# Fitting a nanobody to a UPF0033 domain

The surface in question belongs to a UPF0033 domain-containing protein from Desulfurivibrio. It runs from a short strand, through a loop, and along a helix bearing both hydrophobic and charged side chains.

Target sequence: MSAAATPETIELDILGQVCPACLLVVLKEINQRRQEISDGQTRLLIRTDHRNATVTVTESARKMGYRVEVEKVDTYYQIVVDRH

Starting nanobody (VHH): QVQLQESGGGLVQAGGSLRLSCAASGSISSNYVMGWYRQAPGKEREFVAAITDDGMILYADSVKGRFTISRDNAKNTVYLQMNSLKPEDTAVYYCAVHELRGRALSYWGQGTQVTVSS

Predicted structure:
Amino acid sequence: MSAAATPETIELDILGQVCPACLLVVLKEINQRRQEISDGQTRLLIRTDHRNATVTVTESARKMGYRVEVEKVDTYYQIVVDRH
Amino acid sequence: QVQLQESGGGLVQAGGSLRLSCAASGSISSNYVMGWYRQAPGKEREFVAAITDDGMILYADSVKGRFTISRDNAKNTVYLQMNSLKPEDTAVYYCAVHELRGRALSYWGQGTQVTVSS
Repeated sequence: MSAAATPETIELDILGQVCPACLLVVLKEINQRRQEISDGQTRLLIRTDHRNATVTVTESARKMGYRVEVEKVDTYYQIVVDRH
Repeated sequence: QVQLQESGGGLVQAGGSLRLSCAASGSISSNYVMGWYRQAPGKEREFVAAITDDGMILYADSVKGRFTISRDNAKNTVYLQMNSLKPEDTAVYYCAVHELRGRALSYWGQGTQVTVSS
């Protein structure tokens, strides 16, 4: 089994937090892990209860060159960030 | 635990400038953001600007081009240079630290009053 077959999922929980500055912490985490994400070792799963947070994260992460998927799950949103 | 000390507020005429400072002390994780929020009477606290320790910056649209956030990493201090001030910038300005350790945690200062007269 190759190390790239299933990336490690790192979960970041910002439910109930004041935005948008908390989103910058999320973006910093993405940037700090850029090699892990870019080489397919890691993907990030971010949970937020704010739709506007999904827009901000998506726009910024895509400008950094990542694939970003957003899904609403019951009462919150999940944002998955992985390599393109 | 993070303690925040704000300074630099005051009264200024429209068109003038102020510089706010916020010094953070205590235990801070390596993944954090410092920033500024403001709250005018009868309104919700709104975001102004934030900066990471590695130089990522975000501004509210209402202050872009007029306000500049910067930091001194050696002192864990963030600055907000406010130029071309308008009466609508009048508010209590709060410093905040946001850290992420699996979940987000936020710490707030006591606030400093900025009053812009016409």

All structures, and all gains, losses and ties, are computed rather than measured. Numbering is sequential along each chain, without an antibody scheme. Every replacement is in the binder, mostly described by its binding loop: CDR1, CDR2 or CDR3. The starting design, which has no reliable placement on the target, is the first running best.

## 1. Positions 53, 100 and 106

With leucine in place of Asp53, alanine in place of Leu100 and threonine in place of Ser106, is predicted binding up, down or flat?

Down. CDR2 loses a charge and CDR3 a sizeable hydrophobic side chain, but neither design docks reliably, so contacts cannot explain the drop.

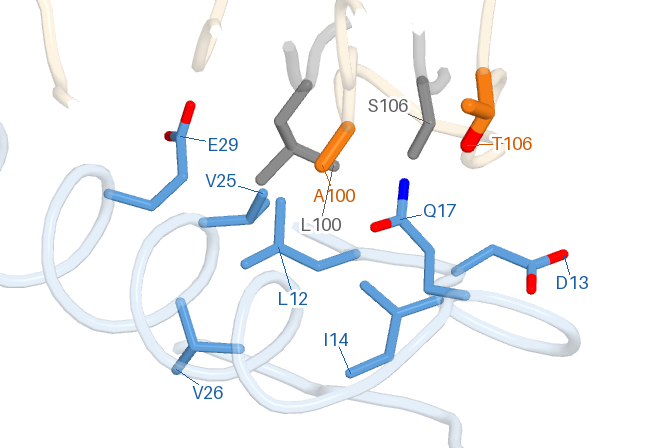
Ala100 and Thr106 near target Gln17, Val25 and Glu29, with old side chains gray, new ones orange and target residues blue. Each close-up shows one of several predicted models, with close polar atoms joined by dashes; the text counts only contacts that most of the models share.

## 2. Positions 33, 52 and 100

Do tryptophan in place of Val33, tyrosine in place of Thr52 and tryptophan in place of Leu100 leave predicted affinity intact?

No, it drops. Each loop receives a large aromatic ring. Crowding is conceivable, but there is no dependable pose in which to check.

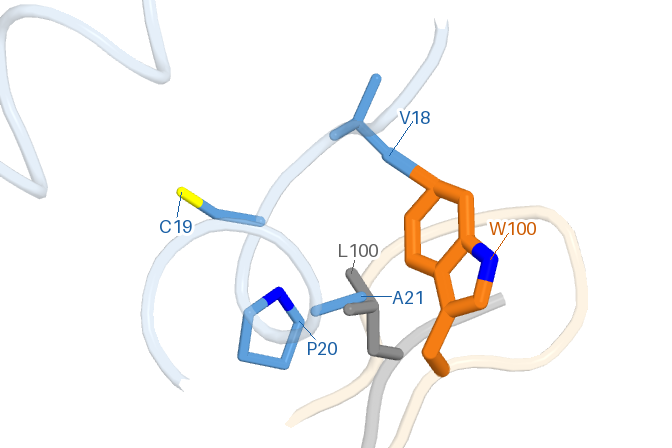
Trp100 with target Val18 to Ala21, the old binder overlaid on the new pose.

## 3. Positions 30, 50 and 54

Does a mutant with proline in place of Ser30, threonine in place of Ala50 and threonine in place of Asp54 gain or lose predicted affinity?

It loses. Proline restricts the CDR1 backbone and the threonines add branching to CDR2. Docking remains uncertain, and no single replacement can be blamed.

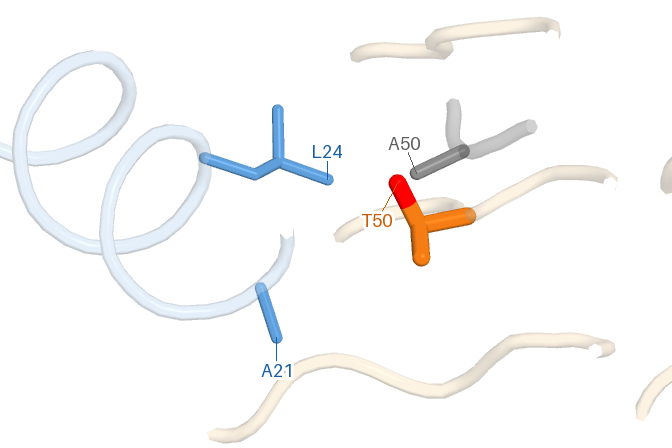
Threonine at position 50 with target Ala21 and Leu24.

## 4. Positions 33, 99 and 104

Is a mutant with phenylalanine in place of Val33, valine in place of Glu99 and tyrosine in place of Ala104 predicted to outperform the running best?

No, it underperforms. Adding two rings and removing a charge still yields no trustworthy interface, leaving the cause unknown.

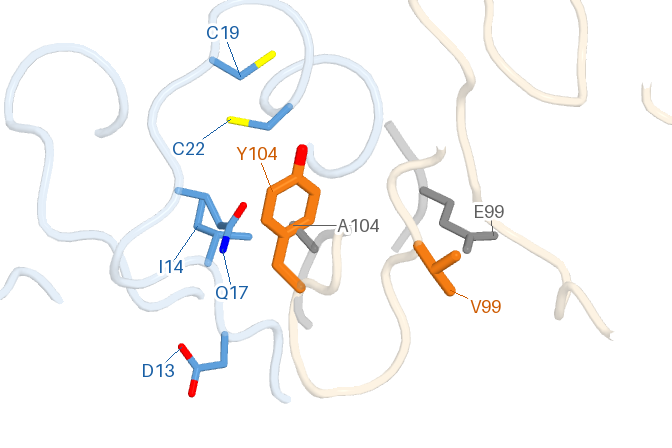
Tyr104 and Val99 with target Asp13, Ile14 and Gln17.

## 5. Position 52

Does asparagine in place of Thr52 make a better predicted binder?

No, the two are on par. One modest polar side chain succeeds another in CDR2, and the placement stays unresolved.

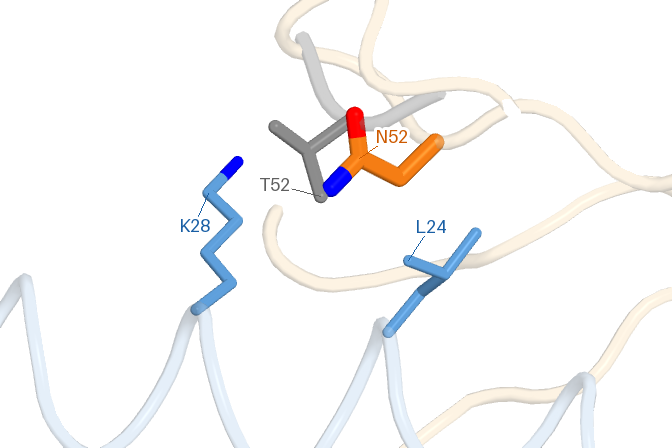
Asparagine at position 52 with target Leu24 and Lys28.

## 6. Position 104

What is the expected outcome of serine in place of Ala104?

Binding is likely comparable. The extra hydroxyl in CDR3 has no identifiable partner while the pose is uncertain.

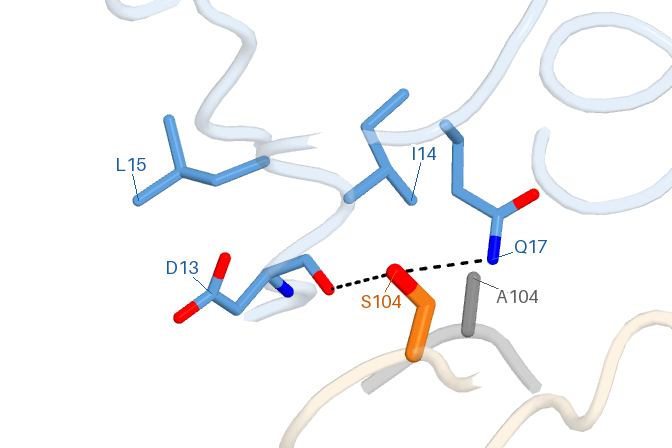
Serine at position 104 with target Asp13, Ile14 and Gln17.

## 7. Position 51

With leucine in place of Ile51, is predicted binding up, down or flat?

Flat. This CDR2 replacement moves a branch without changing size, and docking is still unsettled. The starting design remains the running best.

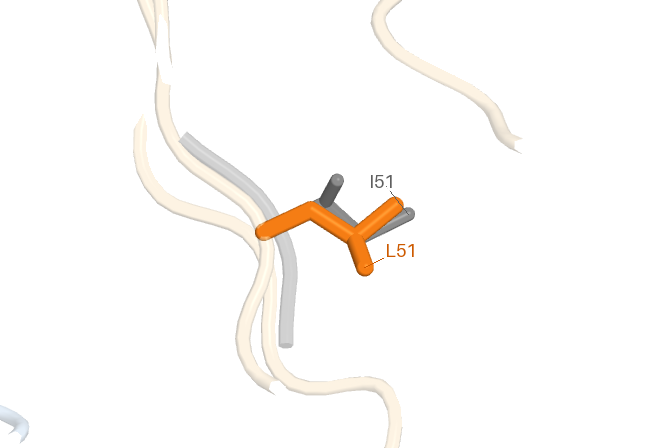
Leucine at position 51, the old binder overlaid on the new pose, with no target residue close enough to draw.

## 8. Positions 98 and 105

Do tryptophan in place of His98 and lysine in place of Leu105 leave predicted affinity unchanged?

No, it increases, and a credible pose appears. In CDR3, Trp98 hydrogen-bonds to target Gln17 and rests against Ala21 and Val25 on the target helix. Tryptophan suits such a boundary between polar and hydrophobic surface, offering both a ring NH and a broad face.

Lys105 only grazes target Gln17. The contacts suggest that tryptophan is the anchor, though the replacements are not tested apart. Both enter the running best.

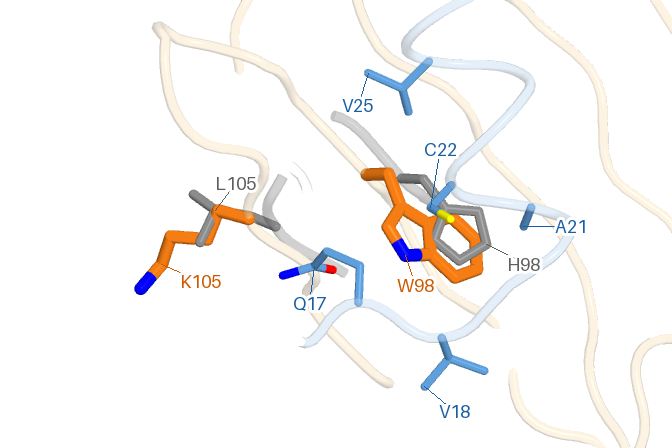
Trp98 and Lys105 with target Gln17, Ala21 and Val25.

## 9. Positions 51, 101 and 104

Does a mutant with valine in place of Ile51, serine in place of Arg101 and valine in place of Ala104 gain or lose predicted affinity?

It gains. Val104 keeps alanine's backbone hydrogen bonds to target Asp13 and Gln17 and its packing against Ile14 and Gln17, and adds packing against Asp13. A slightly larger side chain may fill this spot better.

Position 51 still just brushes target Leu24, and position 101 has no lasting contact either way. Binder Leu100 loses target Val25, and binder Gly102 loses its backbone bond to target Asp13, so the contacts explain the gain only partly. All three replacements carry forward.

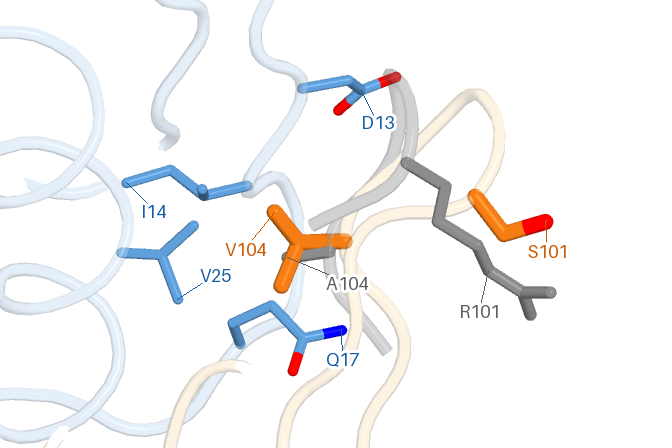
Val104 and Ser101 with target Asp13, Ile14 and Gln17.

## 10. Positions 52, 100 and 102

Is a mutant with serine in place of Thr52, isoleucine in place of Leu100 and arginine in place of Gly102 predicted to outperform the running best?

Yes, it does. Where glycine hardly reached target Glu11, Arg102 lies against it and forms a salt bridge, while its backbone bonds to target Asp13. A long, positive side chain complements this acidic strand. Ile100 keeps target Glu29 and trades Leu12 for Val25. Ser52 keeps target Lys28 but releases Leu24.

Elsewhere, binder Met56 picks up target Leu24 as binder Val33 loses it. Binder Asn31 gains a hydrogen bond to target Lys28, while binder Asp54 goes from a salt bridge with that lysine to simple packing. Arginine is a plausible contributor, but the three replacements share the credit and all are kept.

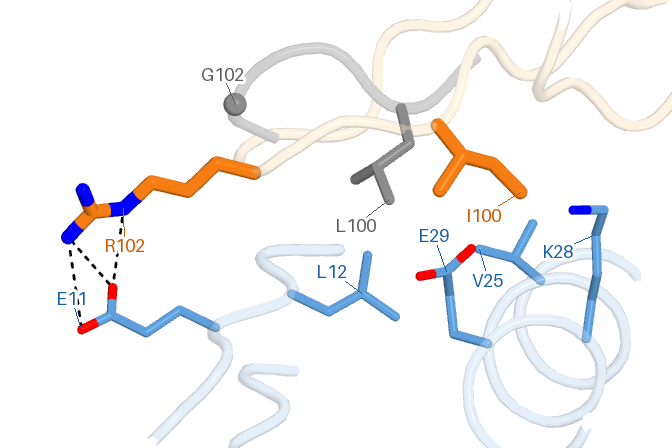
Ile100 and Arg102 with target Glu11, Val25 and Glu29.

## 11. Position 99

Does leucine in place of Glu99 make a better predicted binder?

Yes, and it joins the running best. Neither side chain holds a steady contact with the target, although binder Val33 regains target Leu24. The benefit is presumably indirect, perhaps through the shape of CDR3.

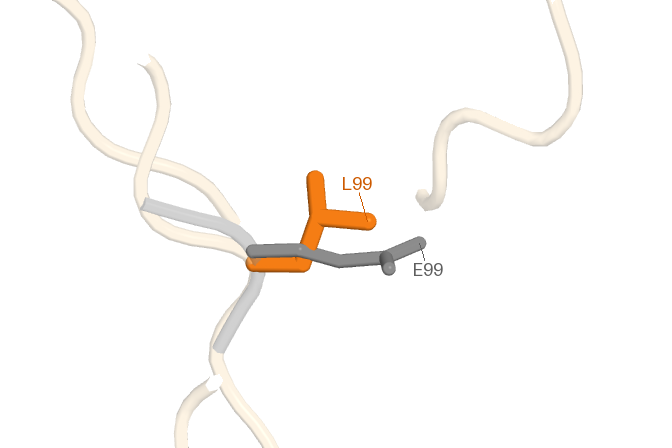
Leucine at position 99, with no target residue close enough to draw.

## 12. Positions 52, 103 and 106

What is the expected outcome of valine in place of Ser52, phenylalanine in place of Arg103 and arginine in place of Ser106?

Binding is likely impaired. Ser106 hydrogen-bonds to target Gln17, whereas arginine finds no stable partner, perhaps being too long for the spot. Phe103 still lies against target Asp13 but lacks a complementary charge.

Val52 adds target Leu24 to its contact with Lys28, and binder Val33 gains target Lys28 but loses Val25. Binder Asn31 loses its bond to target Lys28, and binder Tyr37 its packing with target Val18. The lost hydrogen bonds may outweigh the new packing. The running best stands.

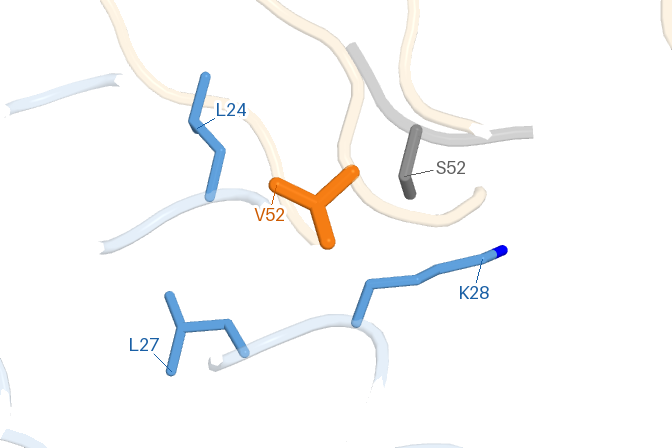
Valine at position 52 with target Leu24, Leu27 and Lys28.

## 13. Positions 32, 56 and 103

With glutamate in place of Tyr32, leucine in place of Met56 and tyrosine in place of Arg103, is predicted binding up, down or flat?

Sharply down. Met56 spans target Leu24, Leu27 and Lys28, while the shorter leucine misses Leu27. Tyr103 keeps contact with target Asp13, again without a positive charge. Glu32, like tyrosine, only skims target Lys28.

Binder Tyr37 gains a hydrogen bond to the backbone of target Val18, yet the mutant is discarded. These small contact changes hardly explain so large a fall; a more negative binder facing the acidic strand may contribute.

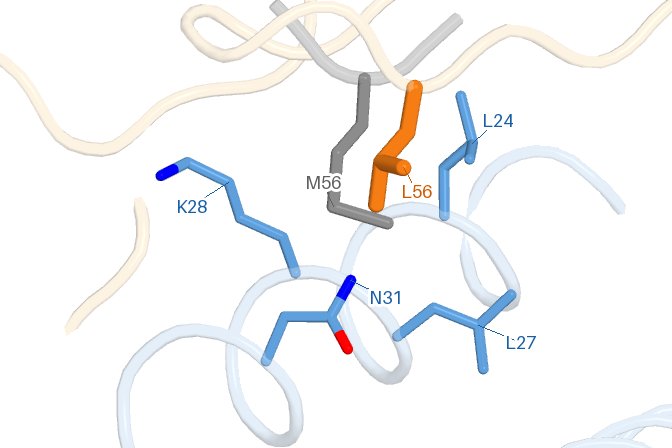
Leucine at position 56 with target Leu24, Leu27 and Lys28.

## 14. Position 101

Does threonine in place of Ser101 leave predicted affinity intact?

Yes. Serine grazes target Glu11 and Leu12, and threonine only Leu12. An extra methyl seems to matter little at this fringe position, and serine stays.

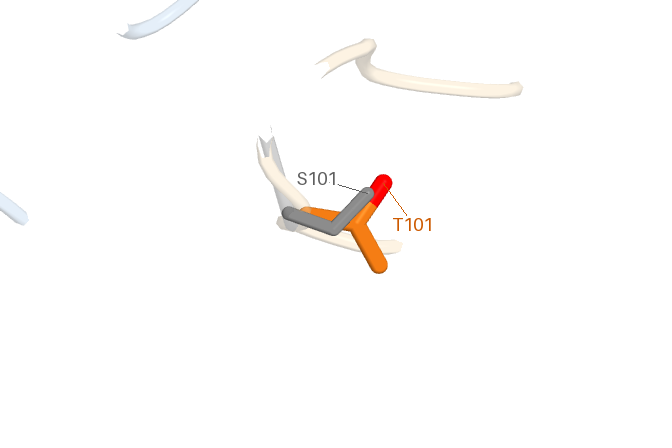
Threonine at position 101, with no target residue close enough to draw.

## 15. Positions 54, 101 and 104

Does a mutant with glutamate in place of Asp54, isoleucine in place of Ser101 and tyrosine in place of Val104 gain or lose predicted affinity?

It loses heavily, and no longer docks reliably. In the running best, which is retained, Asp54 touches target Lys28 and Ser101 is peripheral. Val104 nestles against target Leu12, Ile14 and Gln17, its backbone bonded to Asp13 and Gln17. A tyrosine ring might pry this close fit apart, though the other replacements could also be responsible.

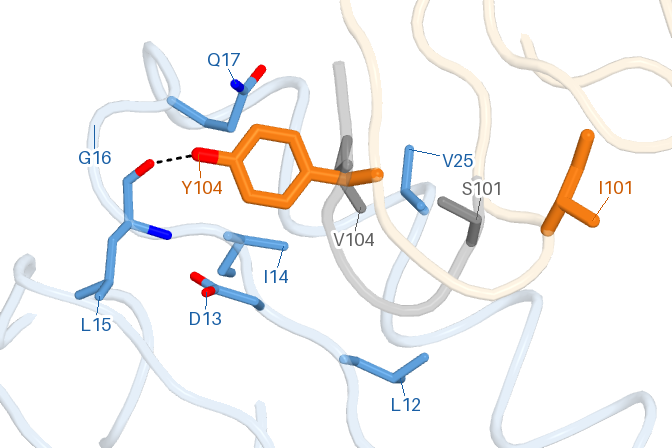
Tyr104 and Ile101 with target Leu12, Asp13, Ile14 and Gln17.

## 16. Position 54

Is threonine in place of Asp54 predicted to outperform the running best?

Yes, and it is adopted. Aspartate lies against target Lys28 without a salt bridge, whereas threonine packs against target Gln32, farther along the helix. Binder Val104 loses target Leu12. A neutral side chain may suit this edge better than an unpaired charge. The same replacement is part of the losing third mutant, where it has two companions and no settled interface.

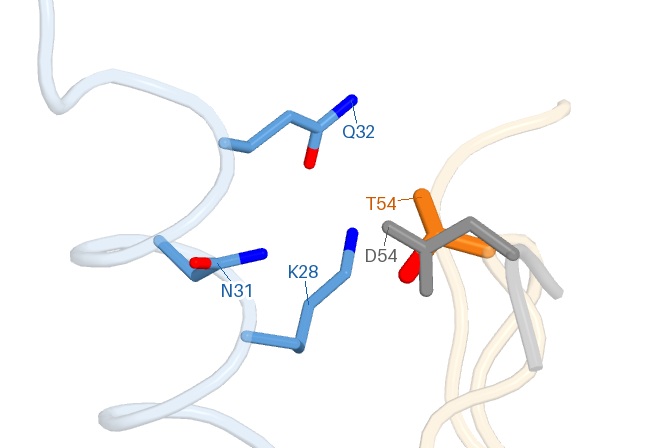
Threonine at position 54 with target Lys28, Asn31 and Gln32.

## 17. Position 53

Does isoleucine in place of Asp53 make a better predicted binder?

No, a poorer one. Aspartate forms a salt bridge with target Lys28, which isoleucine scarcely reaches. Binder Ile100 also loses that lysine, although binder Val104 recovers target Leu12. Unlike the charge next door, this one has a partner, which probably explains its value. Asp53 stays.

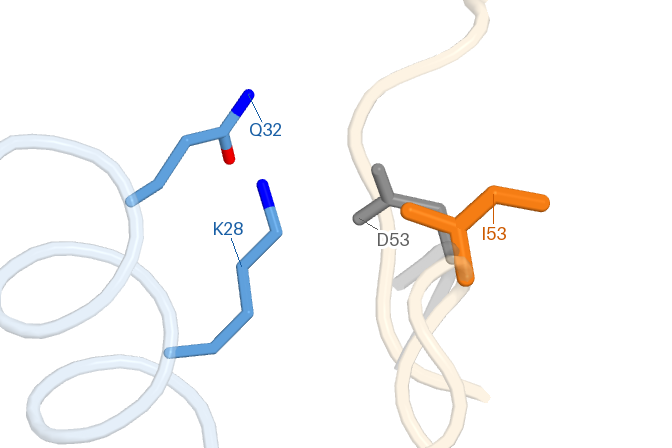
Isoleucine at position 53 with target Lys28 and Gln32.

## 18. Positions 50, 54 and 100

What is the expected outcome of arginine in place of Ala50, serine in place of Thr54 and lysine in place of Ile100?

Binding is likely much impaired, and the pose becomes unreliable. Previously, Ala50 just brushes target Leu24, Thr54 meets target Gln32, and Ile100 covers target Val25, Lys28 and Glu29. Long, positive side chains may fit poorly beside hydrophobic residues and a lysine, but their effects cannot be separated from serine's.

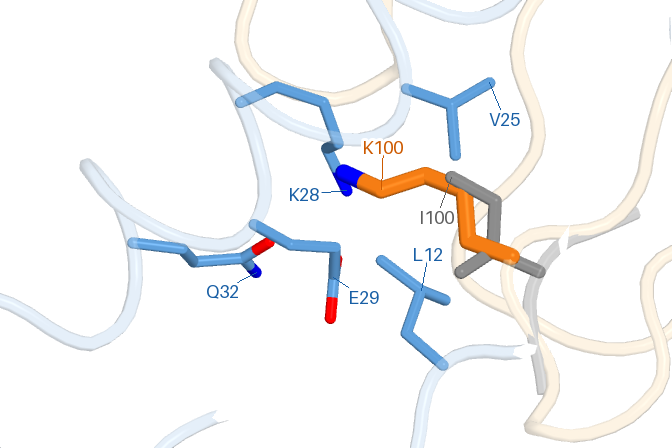
Lysine at position 100 with target Val25, Lys28 and Glu29, the mutant overlaid on the earlier design's pose.

## What the predictions favor

The best design overall is mutant 16, which combines the replacements from mutants 8, 9, 10, 11 and 16. It has a confident modelled interface and is predicted to bind far better than the start.

Final sequence: QVQLQESGGGLVQAGGSLRLSCAASGSISSNYVMGWYRQAPGKEREFVAAVSDTGMILYADSVKGRFTISRDNAKNTVYLQMNSLKPEDTAVYYCAVWLISRRVKSYWGQGTQVTVSS

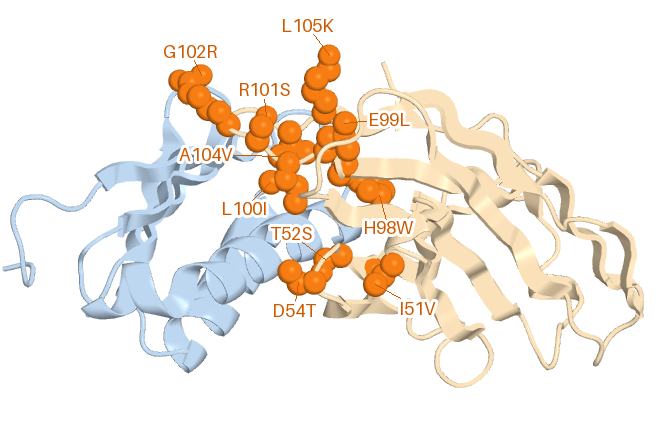
The whole final complex, target pale blue and binder pale orange, with side chains that differ from the start as orange spheres.

Along the target helix, the predictions favor hydrophobic cover: binder Trp98 over Ala21 and Val25, with the binder's Val33, Met56 and Ile100 spread across Leu24, Val25 and Leu27. Near the start of the helix, the binder's Leu58 and framework Tyr37, Phe47 and Trp108 cover target Val18, Pro20 and Ala21, with Tyr37 also bonding to the backbone.

Polar groups do best with definite partners. Target Lys28 pairs with acidic binder Asp53 and bonds to binder Asn31, while target Glu11 pairs with basic binder Arg102. Target Gln17 bonds to the binder's Trp98, small Ser106 and the backbone of compact Val104. The backbones of binder positions 102 and 104 hold target Asp13. Neutral threonine is preferred to aspartate at binder position 54, and leucine to glutamate at 99.

The clearest change to avoid is removing the charge of binder Asp53. Rings at binder positions 103 or 104, long positive side chains at 50, 100 or 106, and a shorter residue at 56 also appear unfavorable, though that evidence comes only from combined replacements.